The target is a DUF2794 domain-containing protein.

Target sequence: MSIQDLSGAFNASQPQNAGKPGPVFFERKELELILRLYGQHVASGDWRDYAIDQLADAVAFNIFRRSNEAPLYRIEKRPSLARKQGAFAVFNQAGMILKRGRELGPVLAVLDKRRFDVL

Starting minibinder sequence: MALSAEQLDLFAKAFEQAYLDPRDMPDETIDEYAEQLVEDIDNEAQKEAVRKAFRENIREAVEKRRNYDANNDETFRFRISEFFRILSQ

Every structure and binding outcome here was computed, and none was measured.

## Round 1

With F15->K + R79->H in the binder, predicted binding was diminished. F15, on the first helix, had rested against target L35, Y50 and I52, while loop residue R79 formed a salt bridge with target D49. The variant could not be placed reliably. Lysine brings charge to a hydrophobic patch and histidine is mostly neutral, so either could have hurt. The starting design stayed.

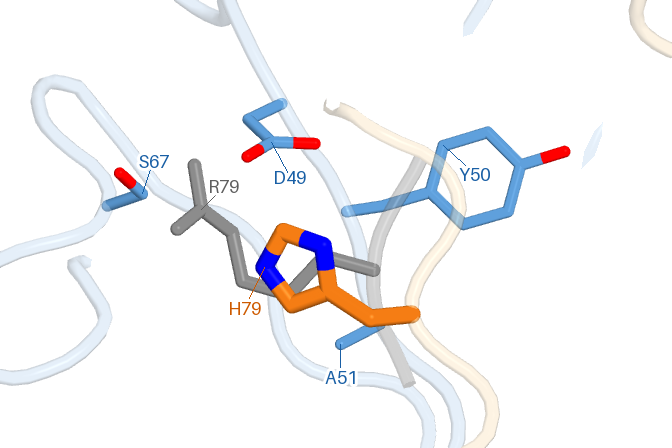
R79->H beside target D49, Y50, A51 and S67, with the old side chain gray, the new one orange and target residues blue. Here and below, any dashes link polar atoms that lie close in one sampled model; some don't hold up in repeat predictions, and the text doesn't count them.

## Round 2

The E16->I + I80->L variant was predicted to associate more readily than the starting design. Binder E16 had hydrogen-bonded to the backbone of target E32, but also put two negative charges close together. Isoleucine removed that likely repulsion and nestled among target R28, L31, E32 and L35. In the binder's fourth helix, L80 still touched target Y50, while its backbone hydrogen bond moved from Y50 to D49. Both replacements were carried forward.

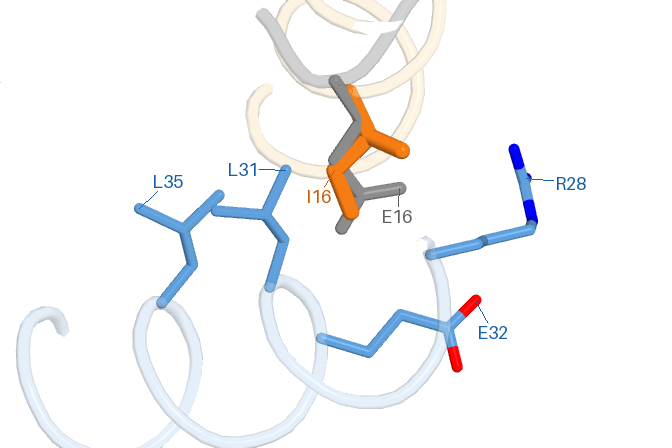
E16->I among target R28, L31, E32 and L35.

## Round 3

For L8->Q + Y19->N, the computed verdict was much worse binding. Binder L8 had lain against target G39. Binder Y19 reached target F25, F26, L31 and I52, and hydrogen-bonded to Q54 and the F26 backbone. Asparagine is probably too small to fill that space, and no dependable complex emerged. Neither replacement was kept.

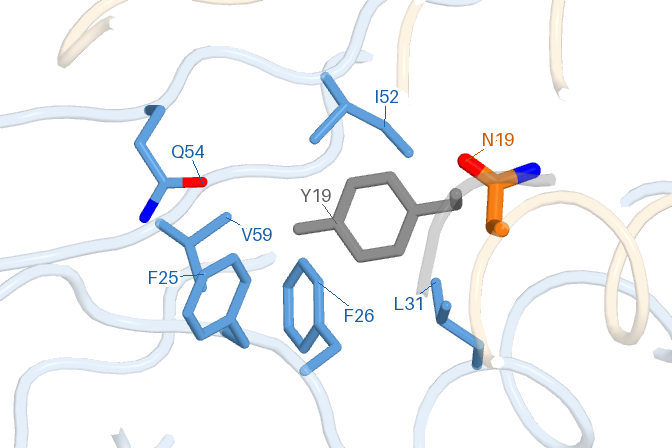
Y19->N with target F25, F26, L31, I52, Q54 and V59.

## Round 4

F76->T + R77->L had essentially no effect on predicted binding. On the binder's strand, F76 had touched target Q54, and R77 had a salt bridge to target D53. Now T76 hydrogen-bonded to D53, while L77 touched Q54 and paired its backbone with target I52. The new contacts may have offset the lost ones. The best design so far stood.

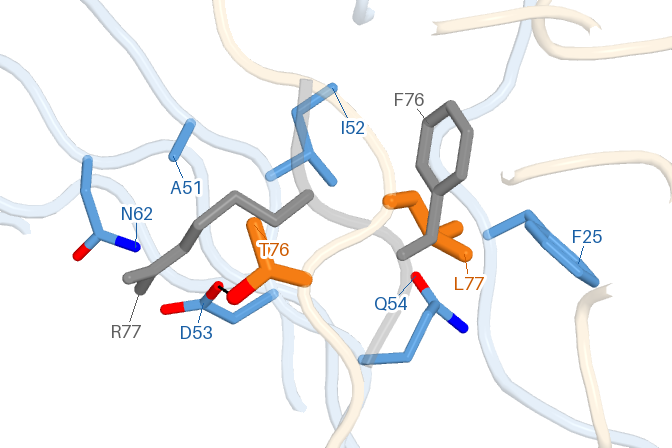
F76->T + R77->L near target F25, A51, I52, D53 and Q54.

## Round 5

Y19->N + L80->W was modelled as a badly compromised binder, with no trustworthy placement. The binder again lost its Y19 ring, and bulky tryptophan may have crowded the spot where L80 met target D49 and Y50. Sharing Y19->N with round 3 cast suspicion on that replacement without isolating it. The pair was dropped.

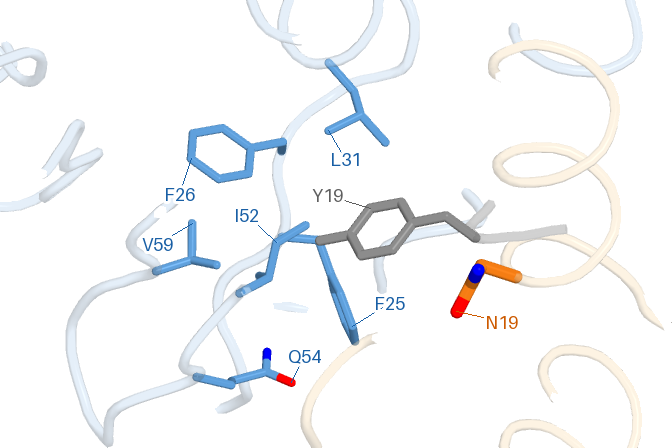
Y19->N amid target F25, F26, L31, I52 and Q54.

## Round 6

The L8->T + R79->T variant was expected to bind about as strongly as the best design so far. Binder T8 only grazed target Y38 and V42, and T79 gave up the salt bridge to target D49. Binder S81 gained a hydrogen bond to D49, while F84 lost contact with target Y38, V42 and Y50. The salt bridge thus looked dispensable, but the variant was not adopted.

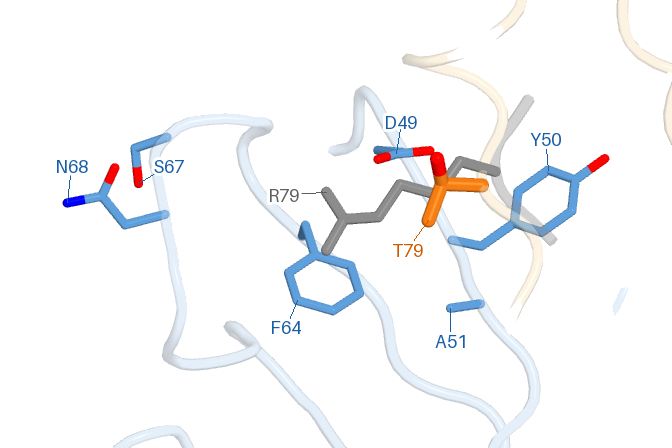
R79->T near target D49, Y50, A51 and F64.

## Round 7

With Y19->E + L20->M, predicted binding fell sharply, and the binder's position became uncertain. Methionine was a mild substitute for binder L20, which leaned on target R28. The likelier problem was glutamate, which put a charge where Y19 had met the hydrophobic target residues F25, F26, L31 and I52. Both were discarded.

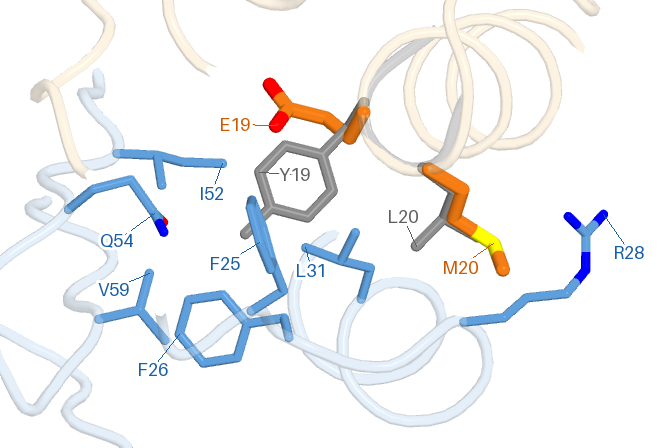
Y19->E + L20->M near target F25, F26, R28, L31 and I52, with the variant overlaid on the earlier pose.

## Round 8

The R65->P + S81->D variant was predicted to associate far less readily, and gave no credible complex. R65, in the binder's third helix, had touched target F25, and proline tends to disrupt helices. Binder S81 had adjoined target D49, which an aspartate could repel. Neither replacement went forward.

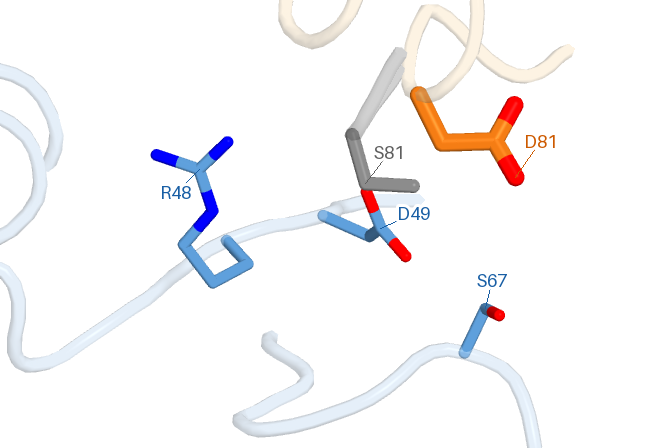
S81->D beside target R48, D49 and S67.

## Round 9

For R79->Y + F84->E, computed binding worsened greatly, with no reliable docking. Tyrosine could not reproduce binder R79's salt bridge to target D49, but round 6 had tolerated that loss. Binder F84 had covered target Y38, V42 and Y50, so a charge facing that hydrophobic patch was a plausible cause, as was tyrosine's bulk. The pair was set aside.

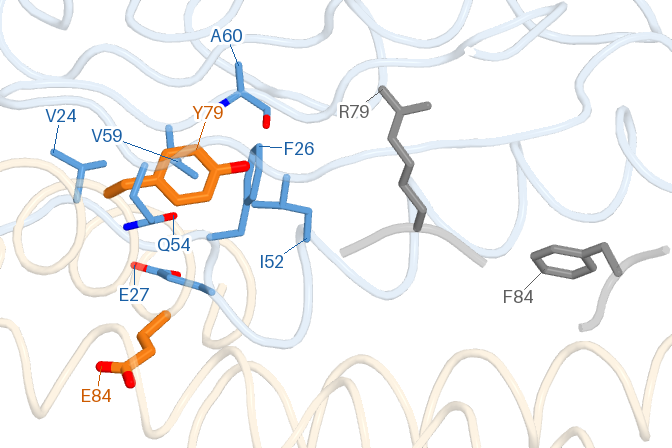
R79->Y + F84->E with target V24, F26, E27, I52 and Q54, the variant superimposed on the earlier pose.

## Round 10

L8->M + L20->N had a favorable effect on predicted binding. Binder M8 reached target Y38, where leucine had touched G39. Binder N20 kept the contact with target R28 and added a hydrogen bond to the F26 backbone, suggesting that a small polar group suits this spot. Binder A70 also met target P23. This became the best design so far.

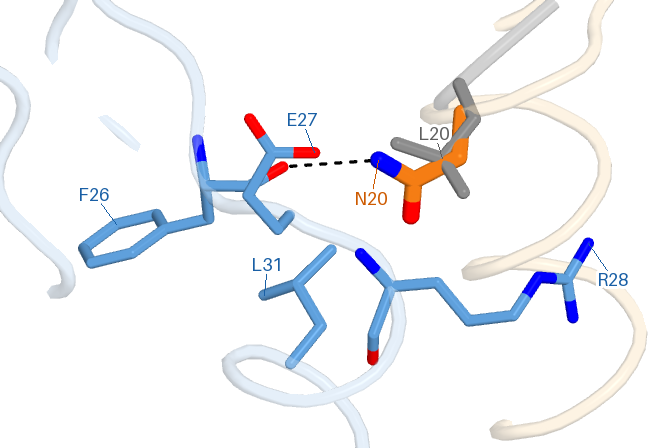
L20->N beside target F26, E27, R28 and L31.

## Round 11

R65->K + E74->K was modelled as a much poorer binder that could not be positioned with confidence. Binder R65 had lain against target F25, and strand residue E74 had merely brushed target Q54. Lysine keeps arginine's charge but lacks its flat guanidinium group, which can stack on aromatic rings. The charge reversal at 74 may also have mattered. Neither was retained.

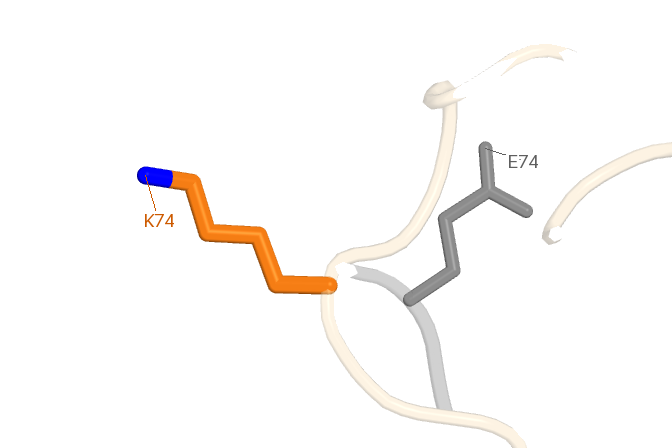
E74->K, with no target residue near enough to be drawn.

## Round 12

The Y19->I + R65->K variant was expected to bind far less strongly. The binder shifted: I19 kept only target F25 from tyrosine's many partners, and K65 made no consistent contact. Binder D9 also came near the like-charged target E32. Hydrophobicity alone seemed insufficient at 19, although R65->K confounded the comparison. The round 10 design remained.

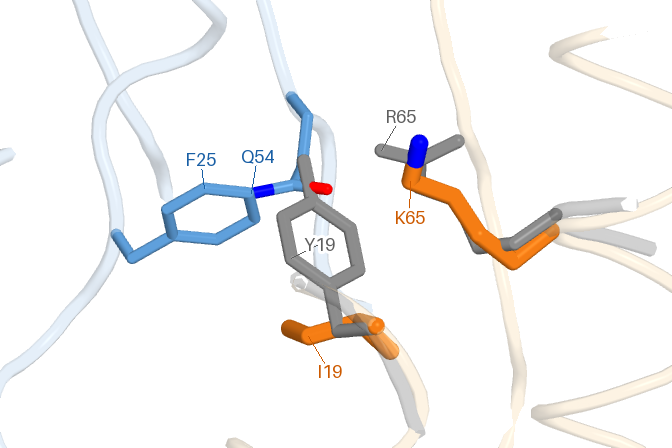
Y19->I + R65->K near target F25 and Q54, with the old binder overlaid on the new pose.

## Round 13

With Q46->K + L80->I, predicted binding was weakened. Binder position 46, in the third helix, had no lasting target contact either way. Binder I80 still touched target Y50 but lost the backbone hydrogen bond to D49. Together with round 2, this suggested a preference for leucine, though neither round isolated it. L80 and Q46 stayed.

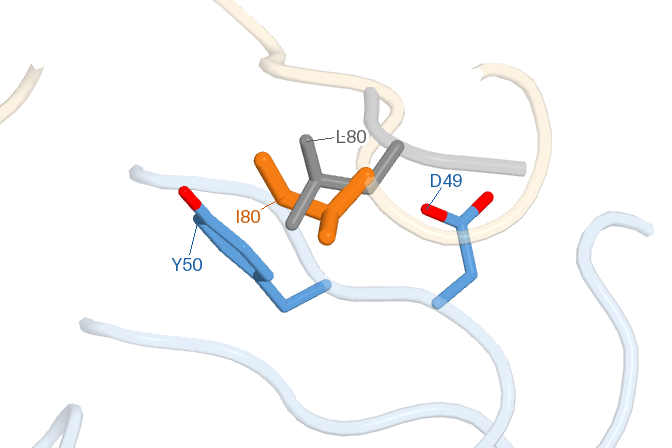
L80->I beside target D49 and Y50.

## Round 14

The E74->V + R79->K variant was predicted to associate far more readily. Where binder E74 had scarcely reached target Q54, V74 formed a backbone-to-backbone hydrogen bond with it. Valine favors strand conformations and may have steadied this pairing. Binder K79, like the arginine by then, only skimmed target D49. Binder S81 gained a hydrogen bond to D49, and L80 met target R48. Both replacements joined the best design so far.

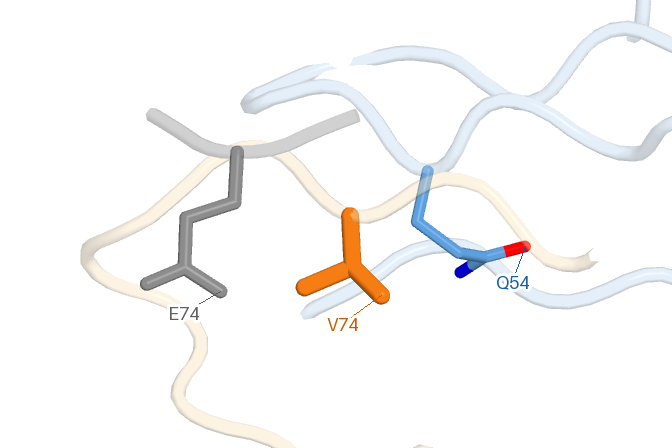
E74->V beside target Q54, with the old binder superimposed on the new pose.

## Round 15

For F15->E + D73->N, the computed verdict was a steep decline in binding. Binder loop position 73 touched target L55 before and after. Binder E15 hydrogen-bonded to target Y50 but lost phenylalanine's contact with I52. As in round 1, a charge probably made a poor substitute for the ring. The pair was rejected.

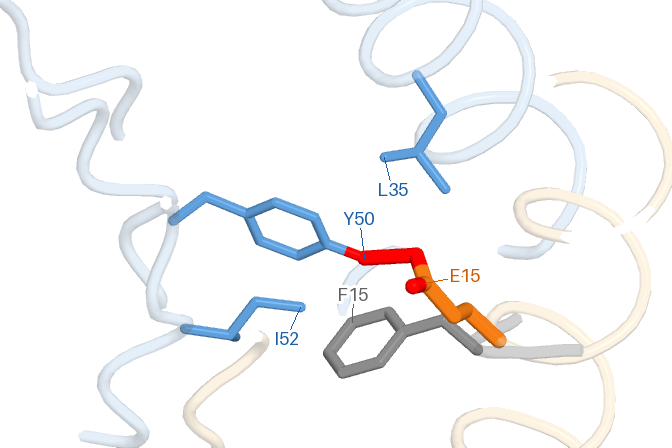
F15->E with target L35, Y50 and I52.

## Round 16

A12->S + Y68->A had an unfavorable effect on predicted binding. Binder S12 still touched target L35, though with a more polar side chain. In the binder's loop, Y68 had spanned target P23, F25 and Q54, whereas alanine reached only F25. Binder Y19 also lost its hydrogen bond to Q54. Reduced coverage probably contributed, and neither replacement was kept.

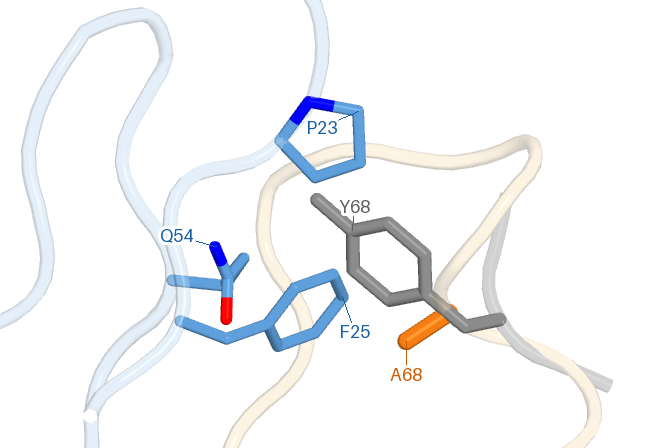
Y68->A near target P23, F25 and Q54.

## The resulting design

The round 14 design was the best overall. It carried L8->M + E16->I + L20->N + E74->V + R79->K + I80->L, had a confidently modelled interface, and was predicted to bind far better than the start.

Final sequence: MALSAEQMDLFAKAFIQAYNDPRDMPDETIDEYAEQLVEDIDNEAQKEAVRKAFRENIREAVEKRRNYDANNDVTFRFKLSEFFRILSQ

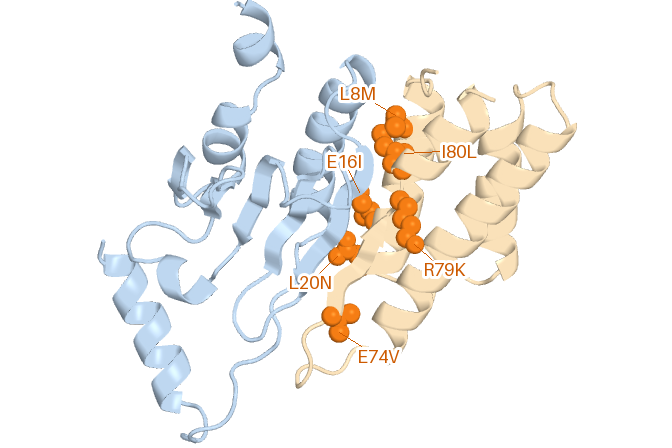
The final complex, with the target pale blue, the binder pale orange and side chains that differ from the start as orange spheres.

The predictions favor a binder that covers the target's hydrophobic surface while pairing with its strand. On the binder's first helix, that means aromatic F15 against target Y50 and I52, nonpolar I16 beside target L31, E32 and L35, and Y19 both filling space and hydrogen-bonding near target F25, F26 and Q54. Small, polar N20 suits the target's F26 backbone. Binder R65 and Y68 cover the region around target F25, while M8 and F84 meet target V42.

Along the strand, the models favor backbone hydrogen bonds from binder V74, F76 and F78 to target Q54, I52 and Y50, a register two residues away from the starting one. Binder L80 and S81 continue the bonding to target D49. Salt bridges from binder positions 77 and 79 appeared optional.

Since replacements always came in pairs, individual preferences remain inferences. The predictions argue against replacing binder Y19 or R65, shrinking Y68, putting charges at 15 or 84, and placing acidic side chains beside target E32 or D49.